Q: What are the target and the starting binder? I have these sequences.

Target, a UDENN domain-containing protein from Pentapetalae: MARIFEYFVMCGIGPEIRTLYEEKGFHGTGIMYLPSLLDQYPPSDHKLYSSPPPQLPTCVLPAGVAFYSSGFDSNDPSTFPRSYPIVLTDGDGSKIYVSCIAFRDPVSEDIAEAYHIPANSFADKCICLVSRSPSFNVLRTSLEEIFMLCFSSSGSR

Starting minibinder, 63 residues: DLIEAFKEEIKEFEEIAKGNPEAQKAVKKAKKAFKKYEKNPDDPDITRNFLRYYTKFWLNFVQ

Predicted starting complex, target first:
Amino acid sequence: MARIFEYFVMCGIGPEIRTLYEEKGFHGTGIMYLPSLLDQYPPSDHKLYSSPPPQLPTCVLPAGVAFYSSGFDSNDPSTFPRSYPIVLTDGDGSKIYVSCIAFRDPVSEDIAEAYHIPANSFADKCICLVSRSPSFNVLRTSLEEIFMLCFSSSGSR
Amino acid sequence: DLIEAFKEEIKEFEEIAKGNPEAQKAVKKAKKAFKKYEKNPDDPDITRNFLRYYTKFWLNFVQ
């Protein structure tokens, strides 16, 4: 039975912060950090679905993750969520189609405290909907609905 | 065919939802929206409405 969605995945700043040059810790704003896999749905122990590619975070955030002092601002287009497609090739030569939305998400208080990141900081987060079907209009529309339901109010207050 | 794939998945969702009134209610809403989408698959508003219900059910299922 062909599935329309394979995974919903979140990528961004994980509990171990490293720069793109693999230096540990928070080294301030103005540099880029390595993205991590934050969550996947279904979870990795779900028997009905295969695992996401391990390179997925760097593929969907190829420039890395930045930190910001502010989140979404309707007067500043550079703060707007960005939607984009990615096509990957699996190990067996088959294609994987990824719809992505990248946006500024608040840094959790636990991570900010552990790494001495300024209060009320934001970081890049990318949510992804993954399919083996090239139905990008469906994937993008579905991912936009997930974003509106789960993420659009976070960081705006 | 995309419409046939969705139709088959909705049938599976109905089976999975048996014995769970909240899941049955969610599948009913998705099925109602799917019938409209099936008739007008090129209408962007109908498509978005169907996908809203479909993805909400799917997210709950995979958790």

A: The two meet mainly through binder helix 3, which lies across the target's aromatic F5, Y7, F8, Y41 and Y49 and a helical stretch from V138 to C150. Binder helix 1 touches the target's N-terminus at M1 and I4. All structures and binding effects here are computed, not measured.

Q: The first step is E8→L in binder helix 1, where the glutamate has no stable contact with the target. What happens?

A: Predicted affinity is about unchanged, so the starting design remains the current lead. Leucine finds no partner either, which probably explains the indifference.

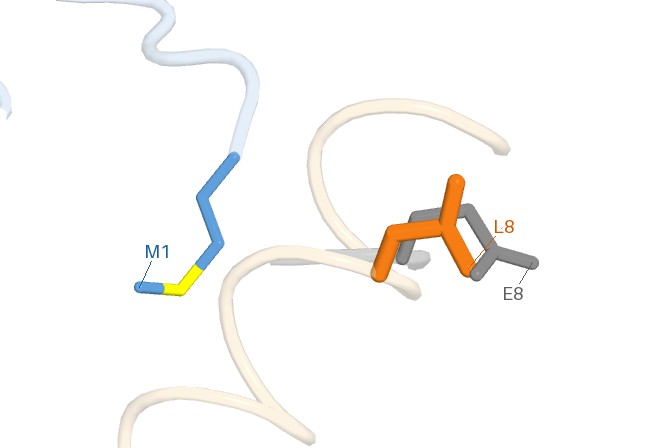
E8→L is shown near target M1, with the old side chain gray, the new one orange and the target blue. Throughout, dashed lines are the polar contacts of just the one model drawn; the discussion ignores those that don't recur across predictions.

Q: What about E12→Q with Y54→I? In helix 1, E12 touches target M1, and in helix 3, Y54 rests on target F5.

A: The pair ranks worse and is dropped. The binder can no longer be placed reliably. Losing an aromatic partner for F5 may matter, but neither substitution is tested alone.

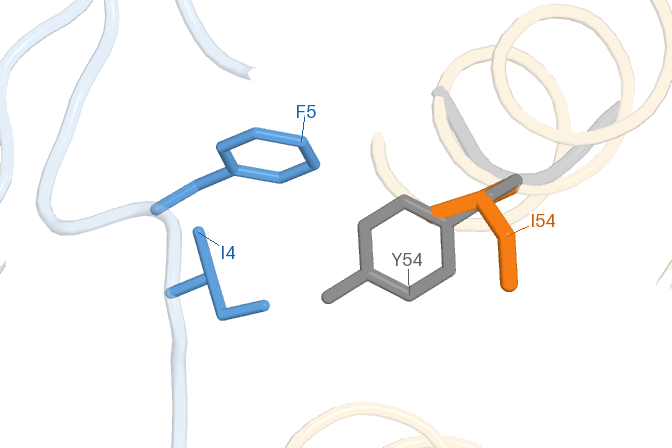
Y54→I is shown with target I4 and F5.

Q: In helix 3, R48 forms salt bridges with target E144 and E145, while L51 lies against target V138 and T141. How do R48→L and L51→N fare together?

A: The predicted effect is negative, and the binding mode becomes uncertain. One substitution removes a charge suited to the glutamates, and the other puts a polar amide at a hydrophobic contact. Either could be responsible.

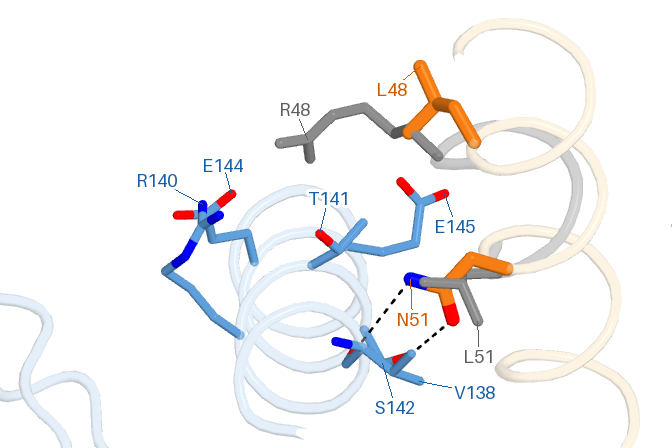
R48→L and L51→N are shown with target V138, T141, E144 and E145.

Q: Binder W58, in helix 3, nestles against target F5, Y7 and F8 and hydrogen-bonds to target Y49, while the binder's terminal Q63 touches target Y41. What about W58→N with Q63→L?

A: That design ranks far worse, and its position on the target is unclear. A small polar asparagine probably cannot fill tryptophan's place among the aromatic rings, though the change at 63 may contribute too.

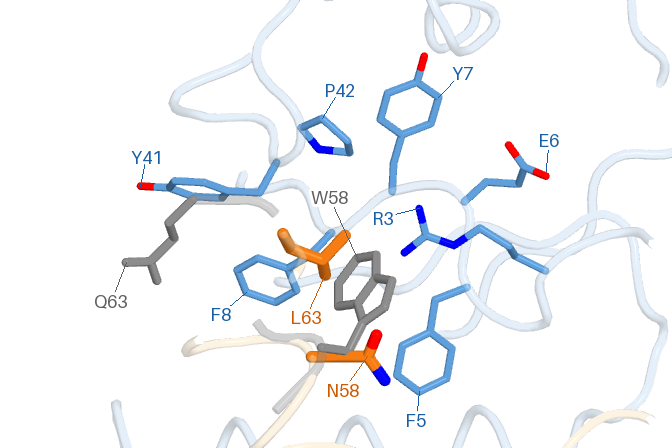
W58→N and Q63→L are shown with target F5, Y7, F8 and Y41.

Q: And R48→F alone? Besides its salt bridges, that arginine touches target T141 and sits near the like charge of target R140.

A: Predicted affinity falls sharply, with no dependable model of the complex. Pairing with the glutamates seems to outweigh any repulsion from R140, and a hydrophobic side chain cannot supply that pairing.

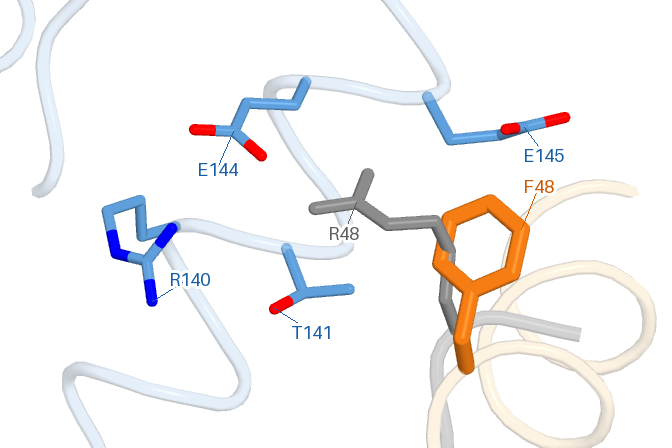
R48→F is shown with target R140, T141, E144 and E145.

Q: Binder L2, at the start of helix 1, only grazes target I4, S135 and V138. What does L2→D do?

A: It is predicted to be harmless but no improvement, so leucine stays. Aspartate hydrogen-bonds to S135, while contacts at the binder's far end are both gained and lost. These shifts may cancel.

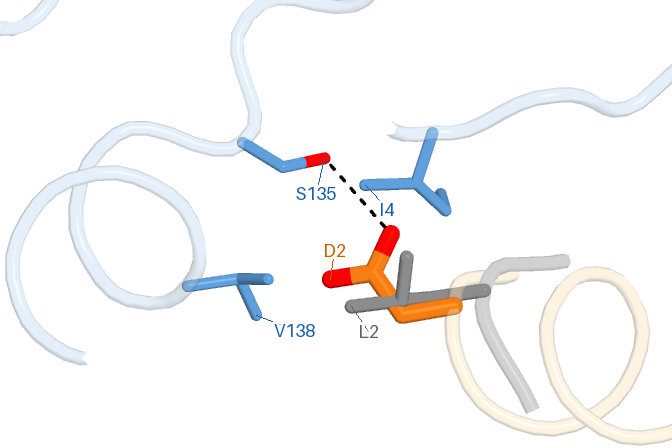
L2→D is shown with target I4, S135 and V138.

Q: Next come F61→V and V62→Y, where helix 3 runs into the binder's tail. F61 brushes target L48 and Y49, and V62 touches target Y41, P42 and Y49. What is the result?

A: Predicted affinity rises, and this becomes the current lead. Both new residues make backbone hydrogen bonds with target Y41. Y62 also spreads over target Y41, P42, H46, L48 and Y49, and hydrogen-bonds to Y49. A large ring with a polar tip plausibly suits this aromatic patch, though the credit cannot be divided between the substitutions.

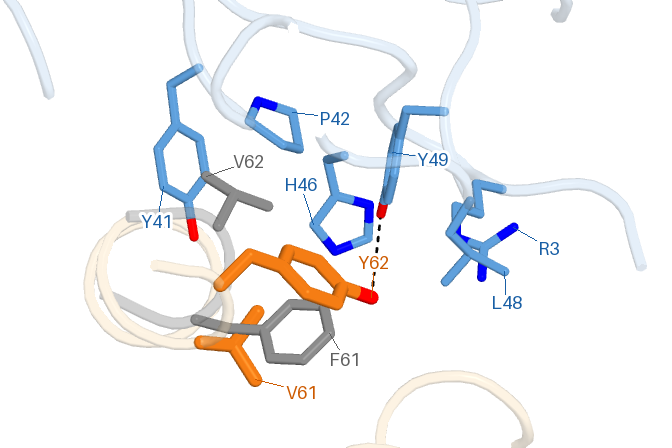
F61→V and V62→Y are shown with target Y41, P42, H46, L48 and Y49.

Q: The binder's terminal Q63 now just skims target P43. What follows from Q63→A?

A: It ranks far worse. Alanine reaches target Y41, but binder W58 loses its hydrogen bonds to target Y41 and Y49 and its contact with target L129. The tail may influence how the tryptophan seats.

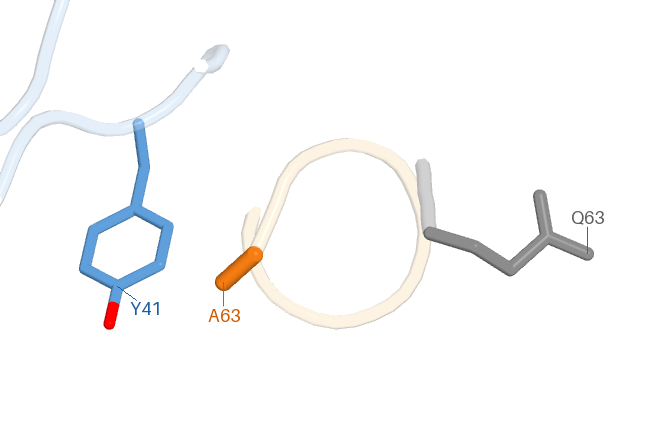
Q63→A is shown with target Y41, the old binder laid onto the new pose.

Q: Binder Y62 covers the target patch from Y41 to Y49. How does Y62→E compare?

A: It is inferior by the score. Glutamate keeps only the contact with P42, and the hydrogen bonds from binder W58 to target Y49 and binder V61 to target Y41 disappear. A carboxylate probably cannot replace the ring's broad surface.

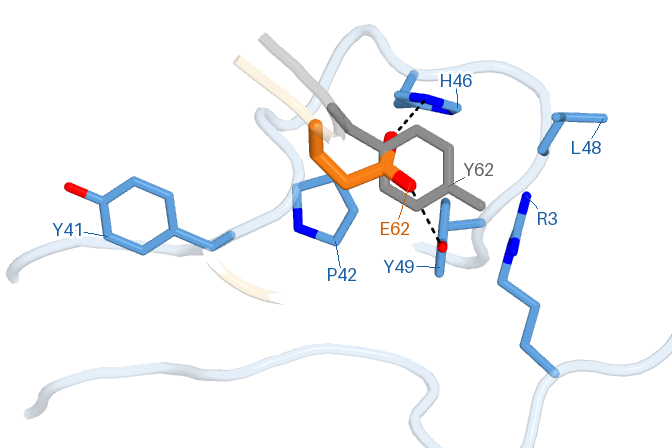
Y62→E is shown with target Y41, P42, H46, L48 and Y49.

Q: In helix 3, L59 sits against target Y41 and I146, with a backbone hydrogen bond to Y41. What about L59→K?

A: The predicted effect is strongly negative, and no reliable arrangement emerges. The likely cost is placing a charge among hydrophobic side chains.

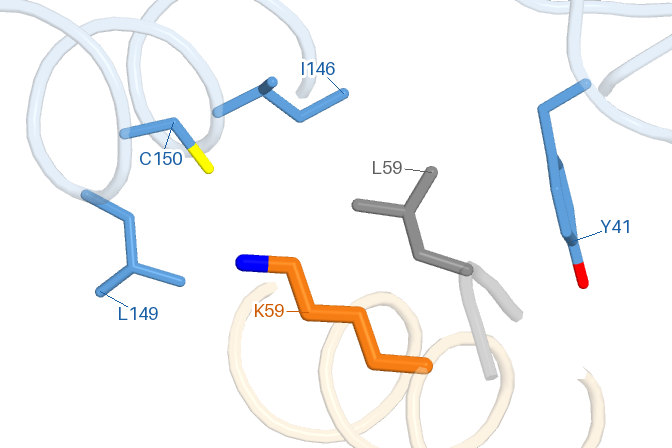
L59→K is shown with target Y41, I146, L149 and C150, the variant laid onto the earlier design's pose.

Q: And if that same leucine between target Y41 and I146 is changed by L59→W?

A: Predicted affinity falls steeply here too. Tryptophan touches target F8 and I146, but binder W58 and V61 lose their hydrogen bonds to the target. Its bulk probably displaces these neighbours, so size seems to matter as well as hydrophobicity.

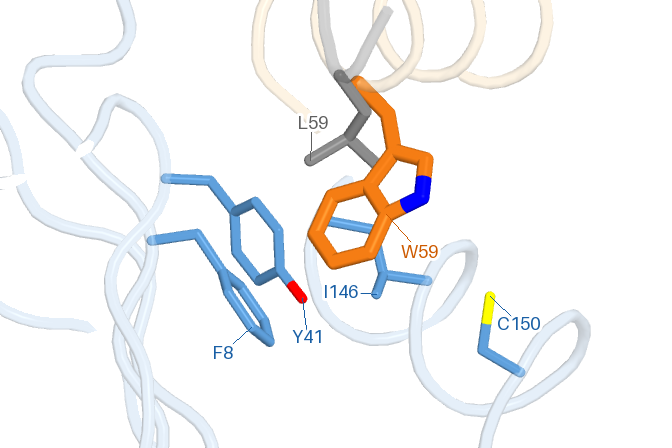
L59→W is shown with target F8, Y41, I146 and C150.

Q: Back at binder Y62, with its ring contacts and hydrogen bond to target Y49, what does Y62→S give?

A: It is predicted to be very harmful. Serine reaches only target Y41 and P42, and binder W58 loses its hold on Y41 and its hydrogen bond to Y49. A hydroxyl on so short a side chain appears insufficient.

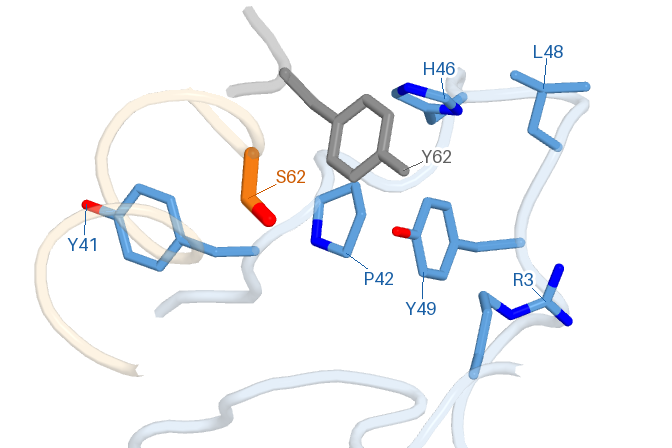
Y62→S is shown with target Y41, P42, H46, L48 and Y49.

Q: How about Y62→M, against that same target patch?

A: That ranks far worse, so tyrosine stays. Methionine touches target P42 and Y49 but makes neither of tyrosine's hydrogen bonds, and binder W58 slips off target L129. Taken together, the variants suggest this position needs both the ring and its polar tip.

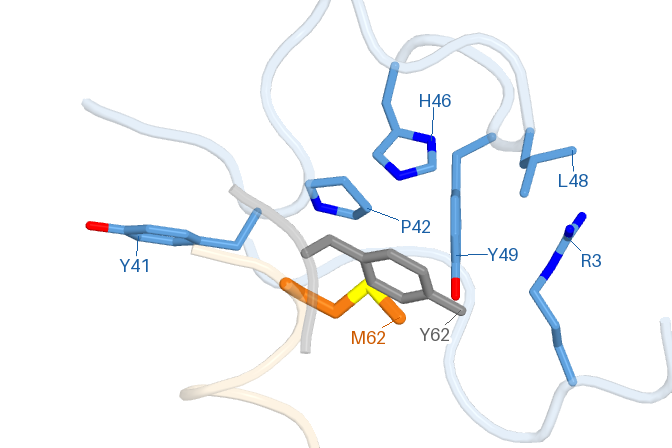
Y62→M is shown with target Y41, P42, H46, L48 and Y49.

Q: In the current lead, binder L2 leans on target S135. What happens with L2→F?

A: Predicted affinity falls a long way, and the binder's placement is uncertain. Since aspartate was tolerated in the starting design, the ring may be too bulky, but the contacts do not establish that.

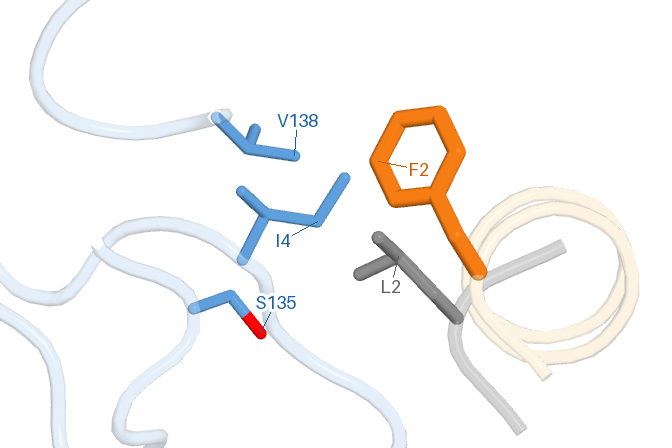
L2→F is shown with target I4, S135 and V138.

Q: K56, in binder helix 3, touches target L149. What does K56→F do?

A: It is predicted to be helpful and joins the current lead. Phenylalanine lies against target E145, I146, L149 and C150, and neighbouring binder T55 gains a hydrogen bond to target S142. This largely hydrophobic face of the target helix probably suits a ring better than a charged chain.

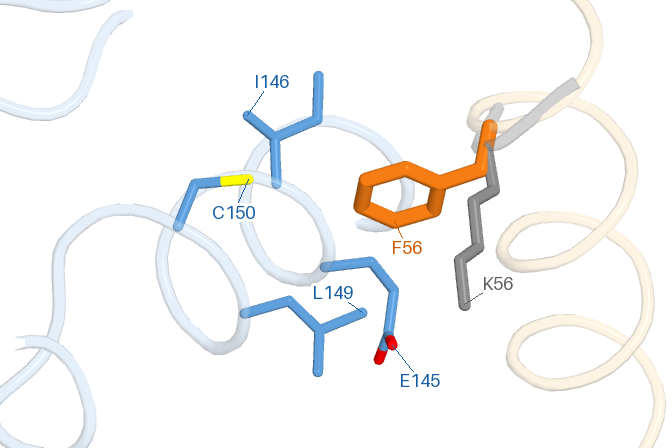
K56→F is shown with target E145, I146, L149 and C150.

Q: Binder A5, in helix 1, makes only glancing contact with target A2 and I4. How does A5→P fare?

A: It is far inferior by the score, with no trustworthy binding geometry. Proline lacks the backbone amide hydrogen that helices use, so it may distort helix 1 beside the target's N-terminus.

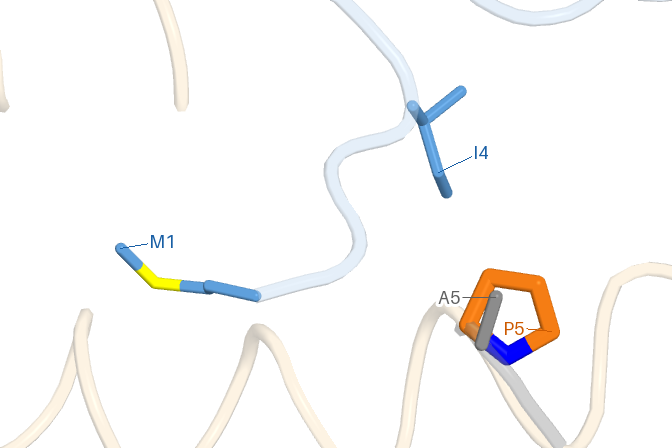
A5→P is shown with target M1 and I4.

Q: Binder E9, also in helix 1, initially hydrogen-bonds to the backbone of target I4 but now rests against target R3. What about E9→Q?

A: The predicted effect is positive, and the substitution is kept. Glutamine removes a negative charge and makes only faint contact with target A2 and R3, so the contacts do not explain the gain.

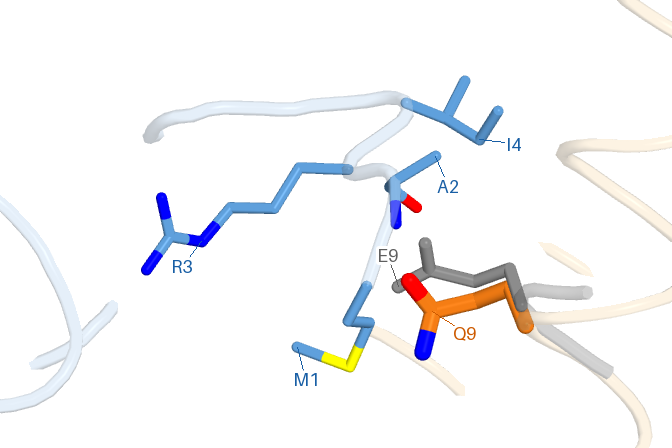
E9→Q is shown with target M1, A2, R3 and I4.

Q: Which design comes out best overall?

A: The one carrying E9→Q, K56→F, F61→V and V62→Y. It ranks far better than the start, and its interface is predicted with confidence.

Its sequence: DLIEAFKEQIKEFEEIAKGNPEAQKAVKKAKKAFKKYEKNPDDPDITRNFLRYYTFFWLNVYQ

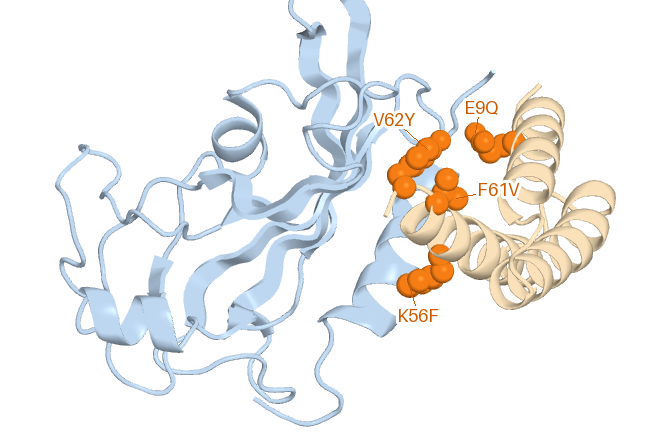
The final complex is shown with the target pale blue, the binder pale orange and the side chains that differ from the start as orange spheres.

Q: So what does this target want from a binder?

A: The predictions favor an interface carried by helix 3 and the tail. On the binder, that means tryptophan at 58 among the target's aromatics, a medium-sized hydrophobic residue at 59, and tyrosine at 62, alongside valine at 61, to cover and hydrogen-bond to the target's Y41 to Y49 patch. Along the target helix, they favor an aromatic ring at binder position 56 and a positive charge at 48 facing target E144 and E145. Binder L51 and Y54 look worth keeping, although they, like W58, are changed only in paired substitutions. Glutamine is preferred at 9 and 63 despite little direct contact.

The predictions argue against charge or extra bulk at 59, non-aromatic replacements at 62, hydrophobic residues at 48, alanine at 63, a large ring at 2 and proline at 5.